# A minibinder on a hemerythrin-like helical surface

The binder covers a mostly helical surface of a hemerythrin-like domain-containing protein from Alphaproteobacteria. This surface is rich in glutamates, with arginines, cysteines and aromatic side chains among them.

Target sequence: MHIHPTDGGAEGDSPVSELISTFFKAKQDQLSLCDQLEDIADSLPDRVNRQKCLYAAAALAPMIRRTHTFEEEVLFPKLAGLMGSDPLGPKALERFRFEHCEDECFAEELTEALLDLGRGRENINVEATAYMLRGFFEALRRHIAAEQEIVQRYAH

Starting binder sequence: PSYPVEGLEGHRQTLARMAAAGPETPEERRAREELTELIAKVAAEGTTDGDLDEVKRLLRVVIKAMRRVPQ

Backbone model:
């Protein structure tokens, strides 16, 4: 539960500062997930922790979608209002919407791969799974850094 | 000003991993070519909702191919 900082009336920046706090908290959760995915990738092929795979599979897509929904429906419209006539701002937001599509599609495929690992299925292409895991968390880390830079630039 | 280079890095990595997946099927080649054109369109003109649906369709084809990667 979050208590508003003051009851003194409308503040121009109070809703934005709450959105920024929510954004950074969400990004820390995503980075923690990236660390967990990296640990899984490092454990292949012989040291797989099936429980970690199952928990990651359950967390991955909902966390990604929840964050994207917040950003696209709440945060980005507010940021767009703060960007004025700066042409680089809106282009960055469109880039992020495209990257959200990529991350969601990767998360869908990785969820199935993680379930396969966690359930101990035979005939898993372990090398391809590790390759996909690393591609995903590296791309997500870059996406996170890019979004943090844009938020810091325009949300003062 | 052009589309920021960081905005394309994830897409370039996806395309590079697809190229490493071995022989493309005709469907995979078409999807990669269409996705490349859509990335260029988004970089130049911005995105419509129809573009994002098409991006997801194409991505599912190319990402599935990556599960065959590398031997």
């Amino acid at each position: 539960m979050h208590i508003h900082p003051t009851d003194g009336g409308a503040e121009g920046d109070s809703p934005v500062s709450e959105l920024i706090s929510t954004f950074f908290k969400a990004k820390q959760d995503q980075l923690s997930l990236c660390d967990q995915l990296e640990d899984i990738a490092d454990s292949l092929p012989d040291r797989v922790n099936r429980q970690k795979c199952l928990y990651a599979a359950a967390a991955l897509a909902p966390m990604i979608r929840r964050t994207h929904t917040f950003e696209e429906e709440v945060l980005f419209p507010k940021l767009a209002g703060l960007m004025g006539s700066d042409p680089l701002g809106p282009k960055a937001l469109e880039r992020f919407r495209f990257e959200h599509c990529e991350d969601e599609c990767f998360a869908e495929e990785l969820t199935e791969a993680l379930l396969d690992l966690g359930r101990g299925r035979e005939n898993i292409n372990v090398e391809a799974t590790a390759y996909m895991l690393r591609g995903f968390f590296e791309a997500l880390r870059r996406h996170i850094a890019a979004e943090q830079e844009i938020v810091q630039r325009y949300a003062h | 000003p052009s589309y920021p280079v960081e905005g394309l890095e994830g897409h370039r990595q996806t395309l590079a991993r697809m190229a490493a997946a071995g022989p493309e099927t005709p469907e995979e080649r078409r999807a990669r070519e269409e996705l490349t054109e859509l990335i260029a369109k988004v970089a130049a003109e911005g995105t419509t909702d129809g573009d994002l649906d098409e991006v997801k369709r194409l991505l599912r084809v190319v990402i599935k191919a990556m599960r065959r990667v590398p031997q």

All structures and binding outcomes here are computed, not measured.

The binder has 71 residues and three helices, so every residue numbered above 71 belongs to the target. Each step mutates the parent, the best design so far, and mutations carry forward only when predicted binding improves.

## The contact faces of helices 1 and 3

Problem 1. Binder Y3, in helix 1, rests against target R95, while I63, in helix 3, touches C105, F106 and E109. Is the binder predicted to be worse than its parent after Y3L+I63P?

Solution. Yes, far worse, and no reliable bound arrangement emerges. Proline probably disrupts helix 3, although its effect cannot be separated from the loss of the tyrosine.

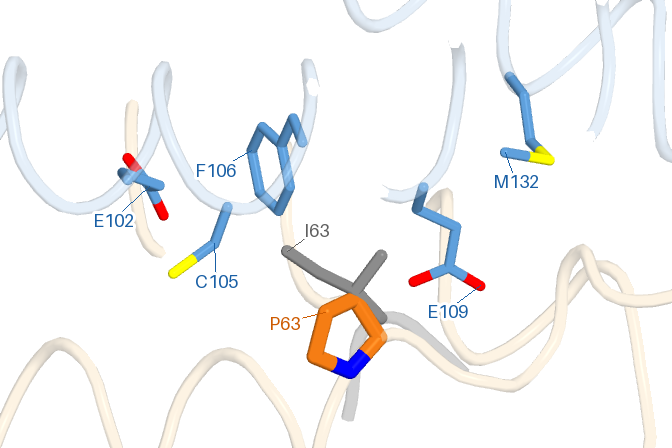
I63P near target C105, F106 and E109, with the old side chain gray, the new one orange and target residues blue. In every panel, a dashed line is a polar contact in that particular model; the text goes by what most predictions agree on, which may be fewer bonds.

Problem 2. G7, in helix 1, only grazes target E99. Does G7A raise, lower or preserve predicted binding?

Solution. It raises it greatly, and G7A is kept. A7 meets F98, and the binder shifts so that Y3 touches F98 and E99 and hydrogen bonds to E102. Some contacts go, including R17 with Y131. The added methyl likely improves packing while steadying the helix.

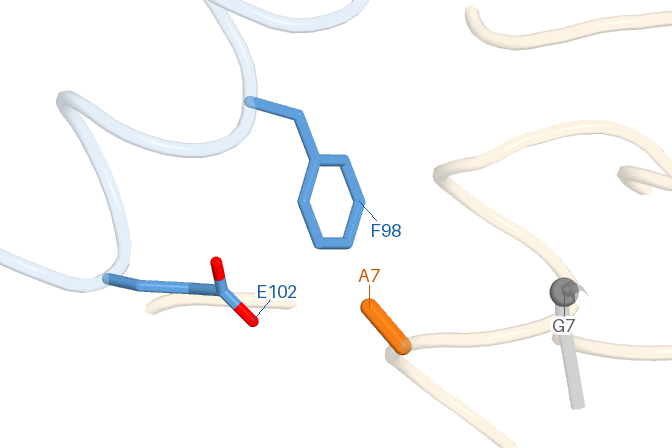
G7A near target F98 and E102, with the old binder overlaid on the new pose.

Problem 3. Neighboring L8 lies against target F98. Is the L8S variant expected to bind worse?

Solution. Yes, worse. S8 hydrogen bonds to E102, but the binder moves and Y3 loses F98, E99 and E102. The new polar bond seems a poor trade for hydrophobic cover on F98.

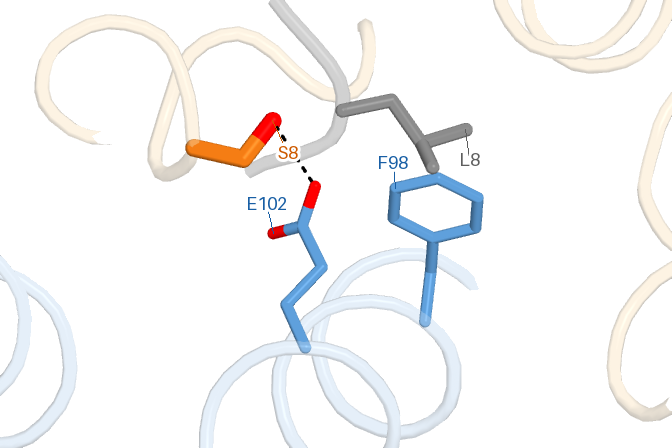
L8S near target F98 and E102, with the old binder overlaid on the new pose.

Problem 4. In helix 3, I63 touches target C105, F106 and E109, while R67 touches M132 and forms salt bridges with E109 and D116. Does I63V+R67K make a worse binder than the parent?

Solution. Yes, it is predicted to bind worse. V63 loses C105, and K67 pairs with E109 and E112, leaving D116 and M132. Both side chains are shorter, so lost reach at either position could be responsible.

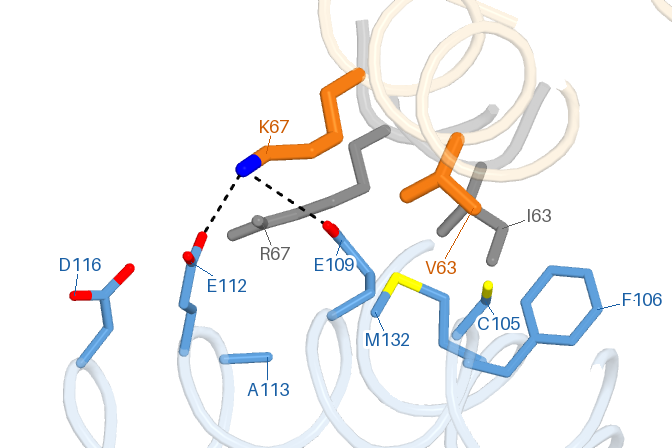
I63V+R67K near target C105, F106, E109, E112, D116 and M132.

Problem 5. A7, in helix 1, sits against target F98. Does A7D raise, lower or preserve predicted binding?

Solution. It lowers it sharply. D7 finds no lasting partner, the binder shifts, and Y3 loses F98, E99 and E102. Since alanine beats both glycine and aspartate, this position seems to want a small nonpolar group beside the ring.

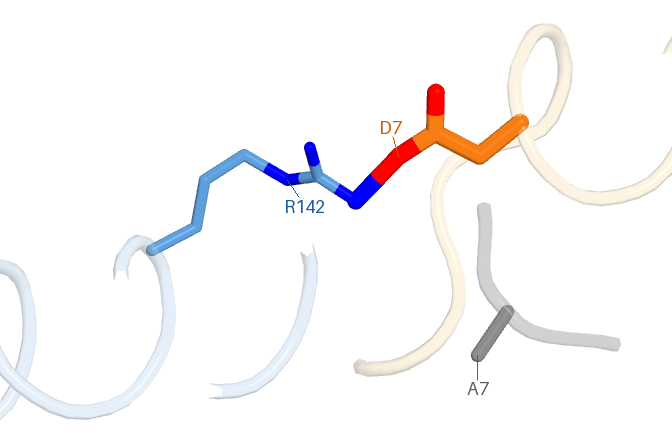
A7D with target R142, the old binder overlaid on the new pose.

## Helix 3 and the loops

Problem 6. E6 in helix 1 and K41 in helix 2 have no stable target partners, while I63 touches C105, F106 and E109. Is E6Q+K41R+I63F expected to bind worse?

Solution. No, better, and it becomes the parent. F63 keeps the same partners, Y3 gains a hydrogen bond to E99, and M66 reaches M132. Removing a negative charge may suit this acidic target, but no single mutation can be credited.

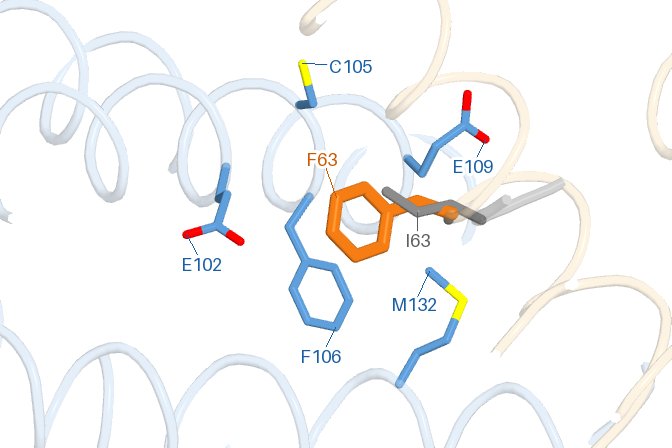
I63F near target C105, F106 and E109.

Problem 7. P1, in the binder's N-terminal loop, makes no lasting target contact. Is the binder worse than its parent after P1R?

Solution. No, predicted binding is about the same, so the parent stays. R1 also finds no partner, suggesting that positive charge adds little this far from the surface.

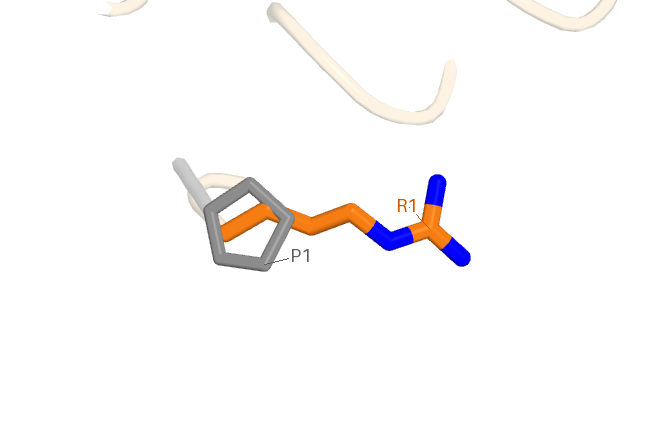
P1R, with no target residue close enough to be drawn.

Problem 8. T48, in the loop before helix 3, has no regular target partner, while F63 touches C105, F106 and E109. Does T48F+F63I raise, lower or preserve predicted binding?

Solution. It raises it, and both mutations carry forward. F48 settles against R97 and F98, and neighboring D49 gains a salt bridge with R97. The restored I63 touches the same residues as F63. The new aromatic packing is the likelier cause, although T48F is not tested alone.

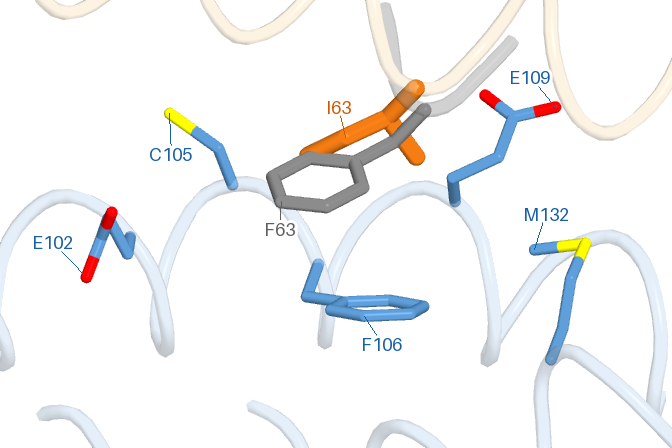
F63I near target C105, F106 and E109.

Problem 9. R67, in helix 3, now touches target E109, A113 and M132, with salt bridges to E109 and D116. Is the R67K variant expected to bind worse?

Solution. Yes, much worse. K67 holds only E109, and the distant F48 and D49 lose R97. The charge is unchanged, so arginine's reach and broad, flat tip probably make the difference.

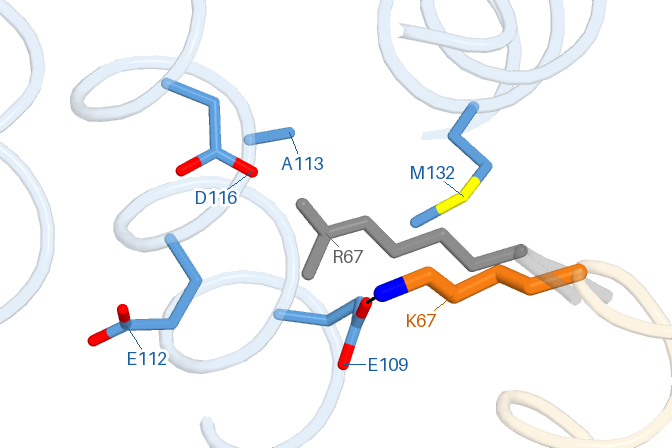
R67K near target E109, A113, D116 and M132.

## The edges of the interface

Problem 10. P4 in helix 1 touches target E94 and F98, R60 in helix 3 touches C105 and pairs with E108, and terminal Q71 rests on Y131. Is the binder worse than its parent after P4V+R60K+Q71R?

Solution. Yes, it is predicted to bind far worse. V4 keeps only F98, K60 keeps only E108, and R71 merely brushes A128 and Y131. The loop also loses R97. Packing thins at every mutated site, so any of them may contribute.

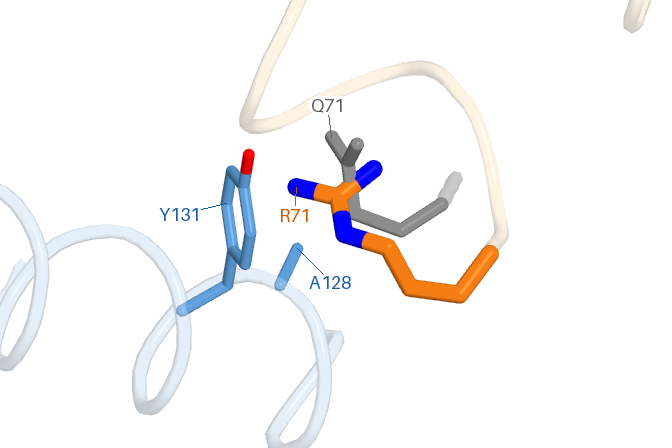
Q71R near target A128 and Y131.

Problem 11. Y3, in helix 1, lies against target R95, F98 and E99 and hydrogen bonds to E99. Does Y3E raise, lower or preserve predicted binding?

Solution. It lowers it greatly. E3 forms a salt bridge with R95 but gives up F98 and brings negative charge close to E99. Lost aromatic packing and repulsion probably outweigh the new ion pair.

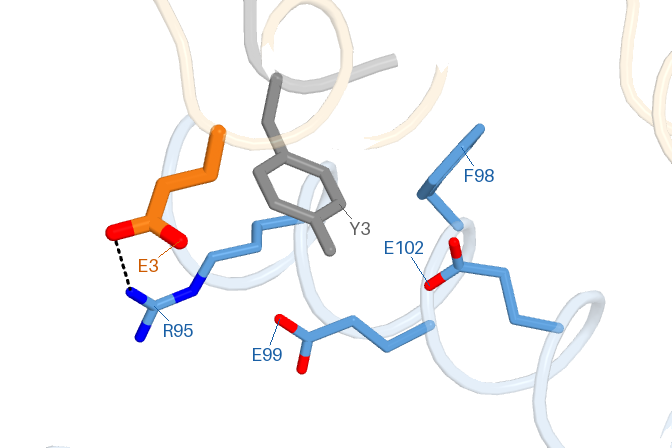
Y3E near target R95, F98 and E99.

Problem 12. P4 in helix 1 touches target E94 and F98, and K64 in helix 3 forms a salt bridge with E109. Is P4E+K64R expected to bind worse?

Solution. Yes, far worse. R64 keeps the bridge, while E4 still touches F98 but places its carboxylate near E94, and the loop loses R97. Repulsion at position 4 is the more plausible cause, though the mutations are not separated.

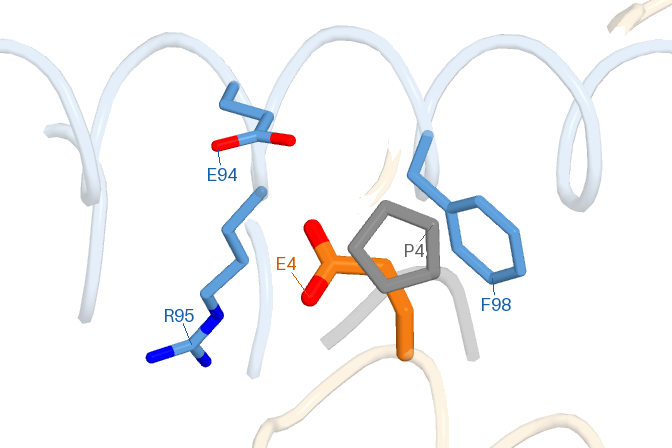
P4E near target E94, R95 and F98.

Problem 13. Loop residue T47 only skims target E94. Is the binder worse than its parent after T47S?

Solution. No, modelled binding is about the same, and T47 stays. S47 skims E94 too, so threonine's methyl appears to contribute little.

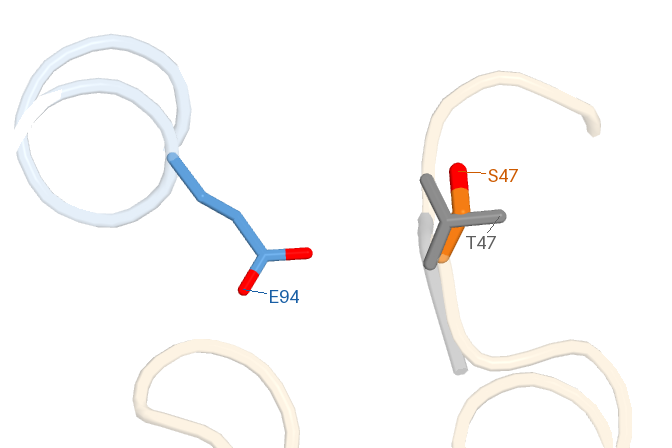
T47S near target E94.

## Around the C-terminal end of helix 3

Problem 14. In helix 3, R60 touches target C105 and pairs with E108, M66 grazes Y131, and R67 bridges to E109 and D116 while touching A113 and M132. Does R60K+M66E+R67H raise, lower or preserve predicted binding?

Solution. It roughly preserves it, and the parent stays. K60 and E66 keep their predecessors' contacts. H67 gives up the salt bridges and lies against F106, Y131 and M132, which may compensate.

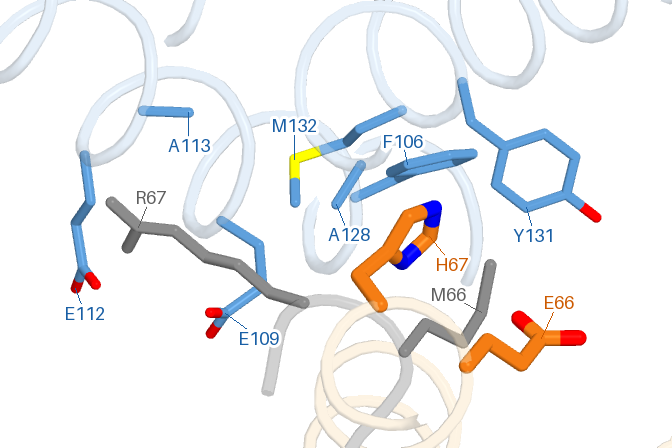
M66E+R67H near target F106, E109, Y131 and M132.

Problem 15. The parent's R67 still spans target E109, A113, D116 and M132. Is the variant with R67H alone expected to bind worse?

Solution. No, about equally, so R67 remains. H67 hydrogen bonds to E109 and touches E109, A128 and M132. The D116 bridge therefore seems replaceable. Arginine and histidine both offer a flat polar group and reach M132, which may explain why they outperform lysine.

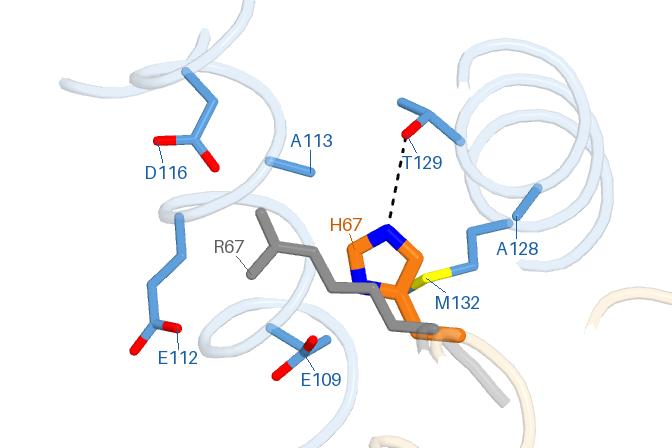
R67H near target E109, D116, A128 and M132.

Problem 16. S2, in the N-terminal loop, brushes target E94. In helix 3, L59 covers C101, E102 and C105, and R67 spans E109, A113, D116 and M132. Is the binder worse than its parent after S2L+L59K+R67L?

Solution. Yes, predicted binding is much worse. L2 has no stable partner, K59 loses C101, and L67 retains only M132. Burying a charge at 59 and removing polar bonds at 67 are both plausible costs.

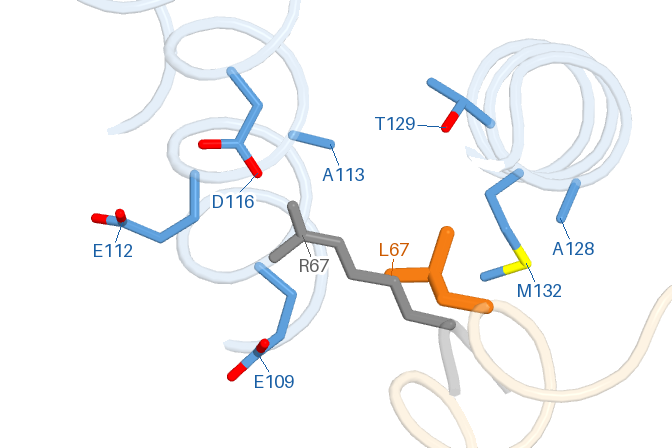
R67L near target E109, D116 and M132.

Problem 17. Y3 in helix 1 touches target R95 and F98 and hydrogen bonds to E99, while M66 in helix 3 grazes Y131. Does Y3W+M66L raise, lower or preserve predicted binding?

Solution. It lowers it sharply, even though L66 meets Y131 and M132. W3 touches E94, R95 and F98 but loses E99, and P4 loses E94 and F98. The larger ring may displace its neighbor, although M66L could share the blame.

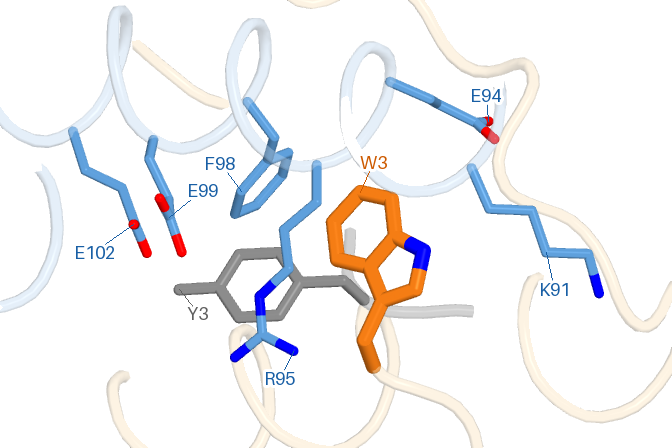
Y3W near target E94, R95, F98 and E99.

Problem 18. L8 in helix 1 rests on target F98, and R67 in helix 3 spans E109, A113, D116 and M132. Is L8I+R67F expected to bind worse?

Solution. Yes, far worse. I8 has no lasting contact, F67 lies against F106, Y131, M132 and G135, and the binder shifts, costing Y3 its hold on R95 and F98 and its bond to E99. Either the altered branching at 8 or the nonpolar ring at 67 could drive the move.

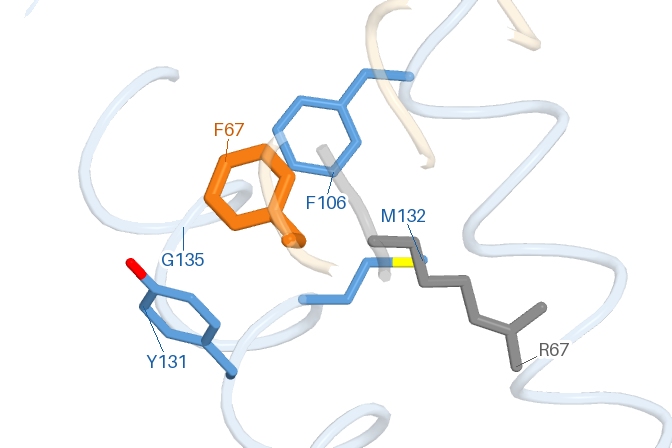
R67F near target F106, Y131, M132 and G135, with the old binder overlaid on the new pose.

## The whole interface

The best design comes from step 8 and differs from the start by E6Q+G7A+K41R+T48F. It is predicted to bind far better than the start, with a confidently modelled interface.

Final binder sequence: PSYPVQALEGHRQTLARMAAAGPETPEERRAREELTELIARVAAEGTFDGDLDEVKRLLRVVIKAMRRVPQ

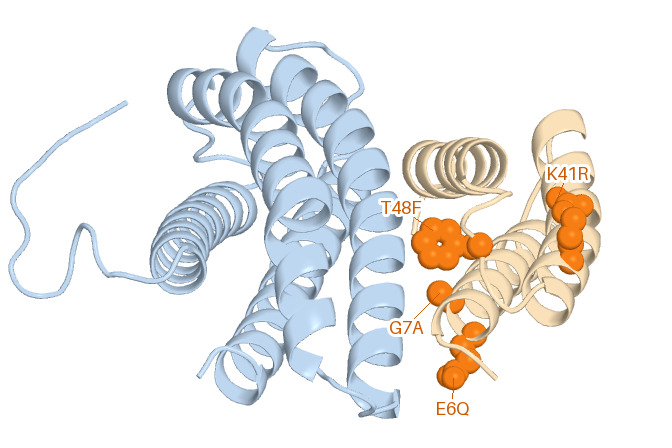
The final complex, with the target pale blue, the binder pale orange and side chains that differ from the start as orange spheres.

The predictions favor surrounding target F98 with nonpolar surface, supplied by binder Y3, P4, A7, L8, F48 and V55. Single mutations support tyrosine at 3, alanine at 7 and leucine at 8, while the case for proline at 4 and an aromatic ring at 48 rests on combined mutations. Beside this cluster, binder H11 hydrogen bonds to target E102, and D49 pairs with R97.

Along helix 3, they favor hydrophobic side chains at 59 and 63 over target C101, C105 and F106, flanked by K56, R60 and K64 pairing with E104, E108 and E109. Position 67 does best with arginine or histidine, both of which reach target M132.

The predictions argue against acidic residues at 3 and 7, serine at 8 and lysine at 67, and less certainly against glutamate at 4, tryptophan at 3 and proline within helix 3. Above all, they disfavor giving up packing on F98 to gain a hydrogen bond or salt bridge.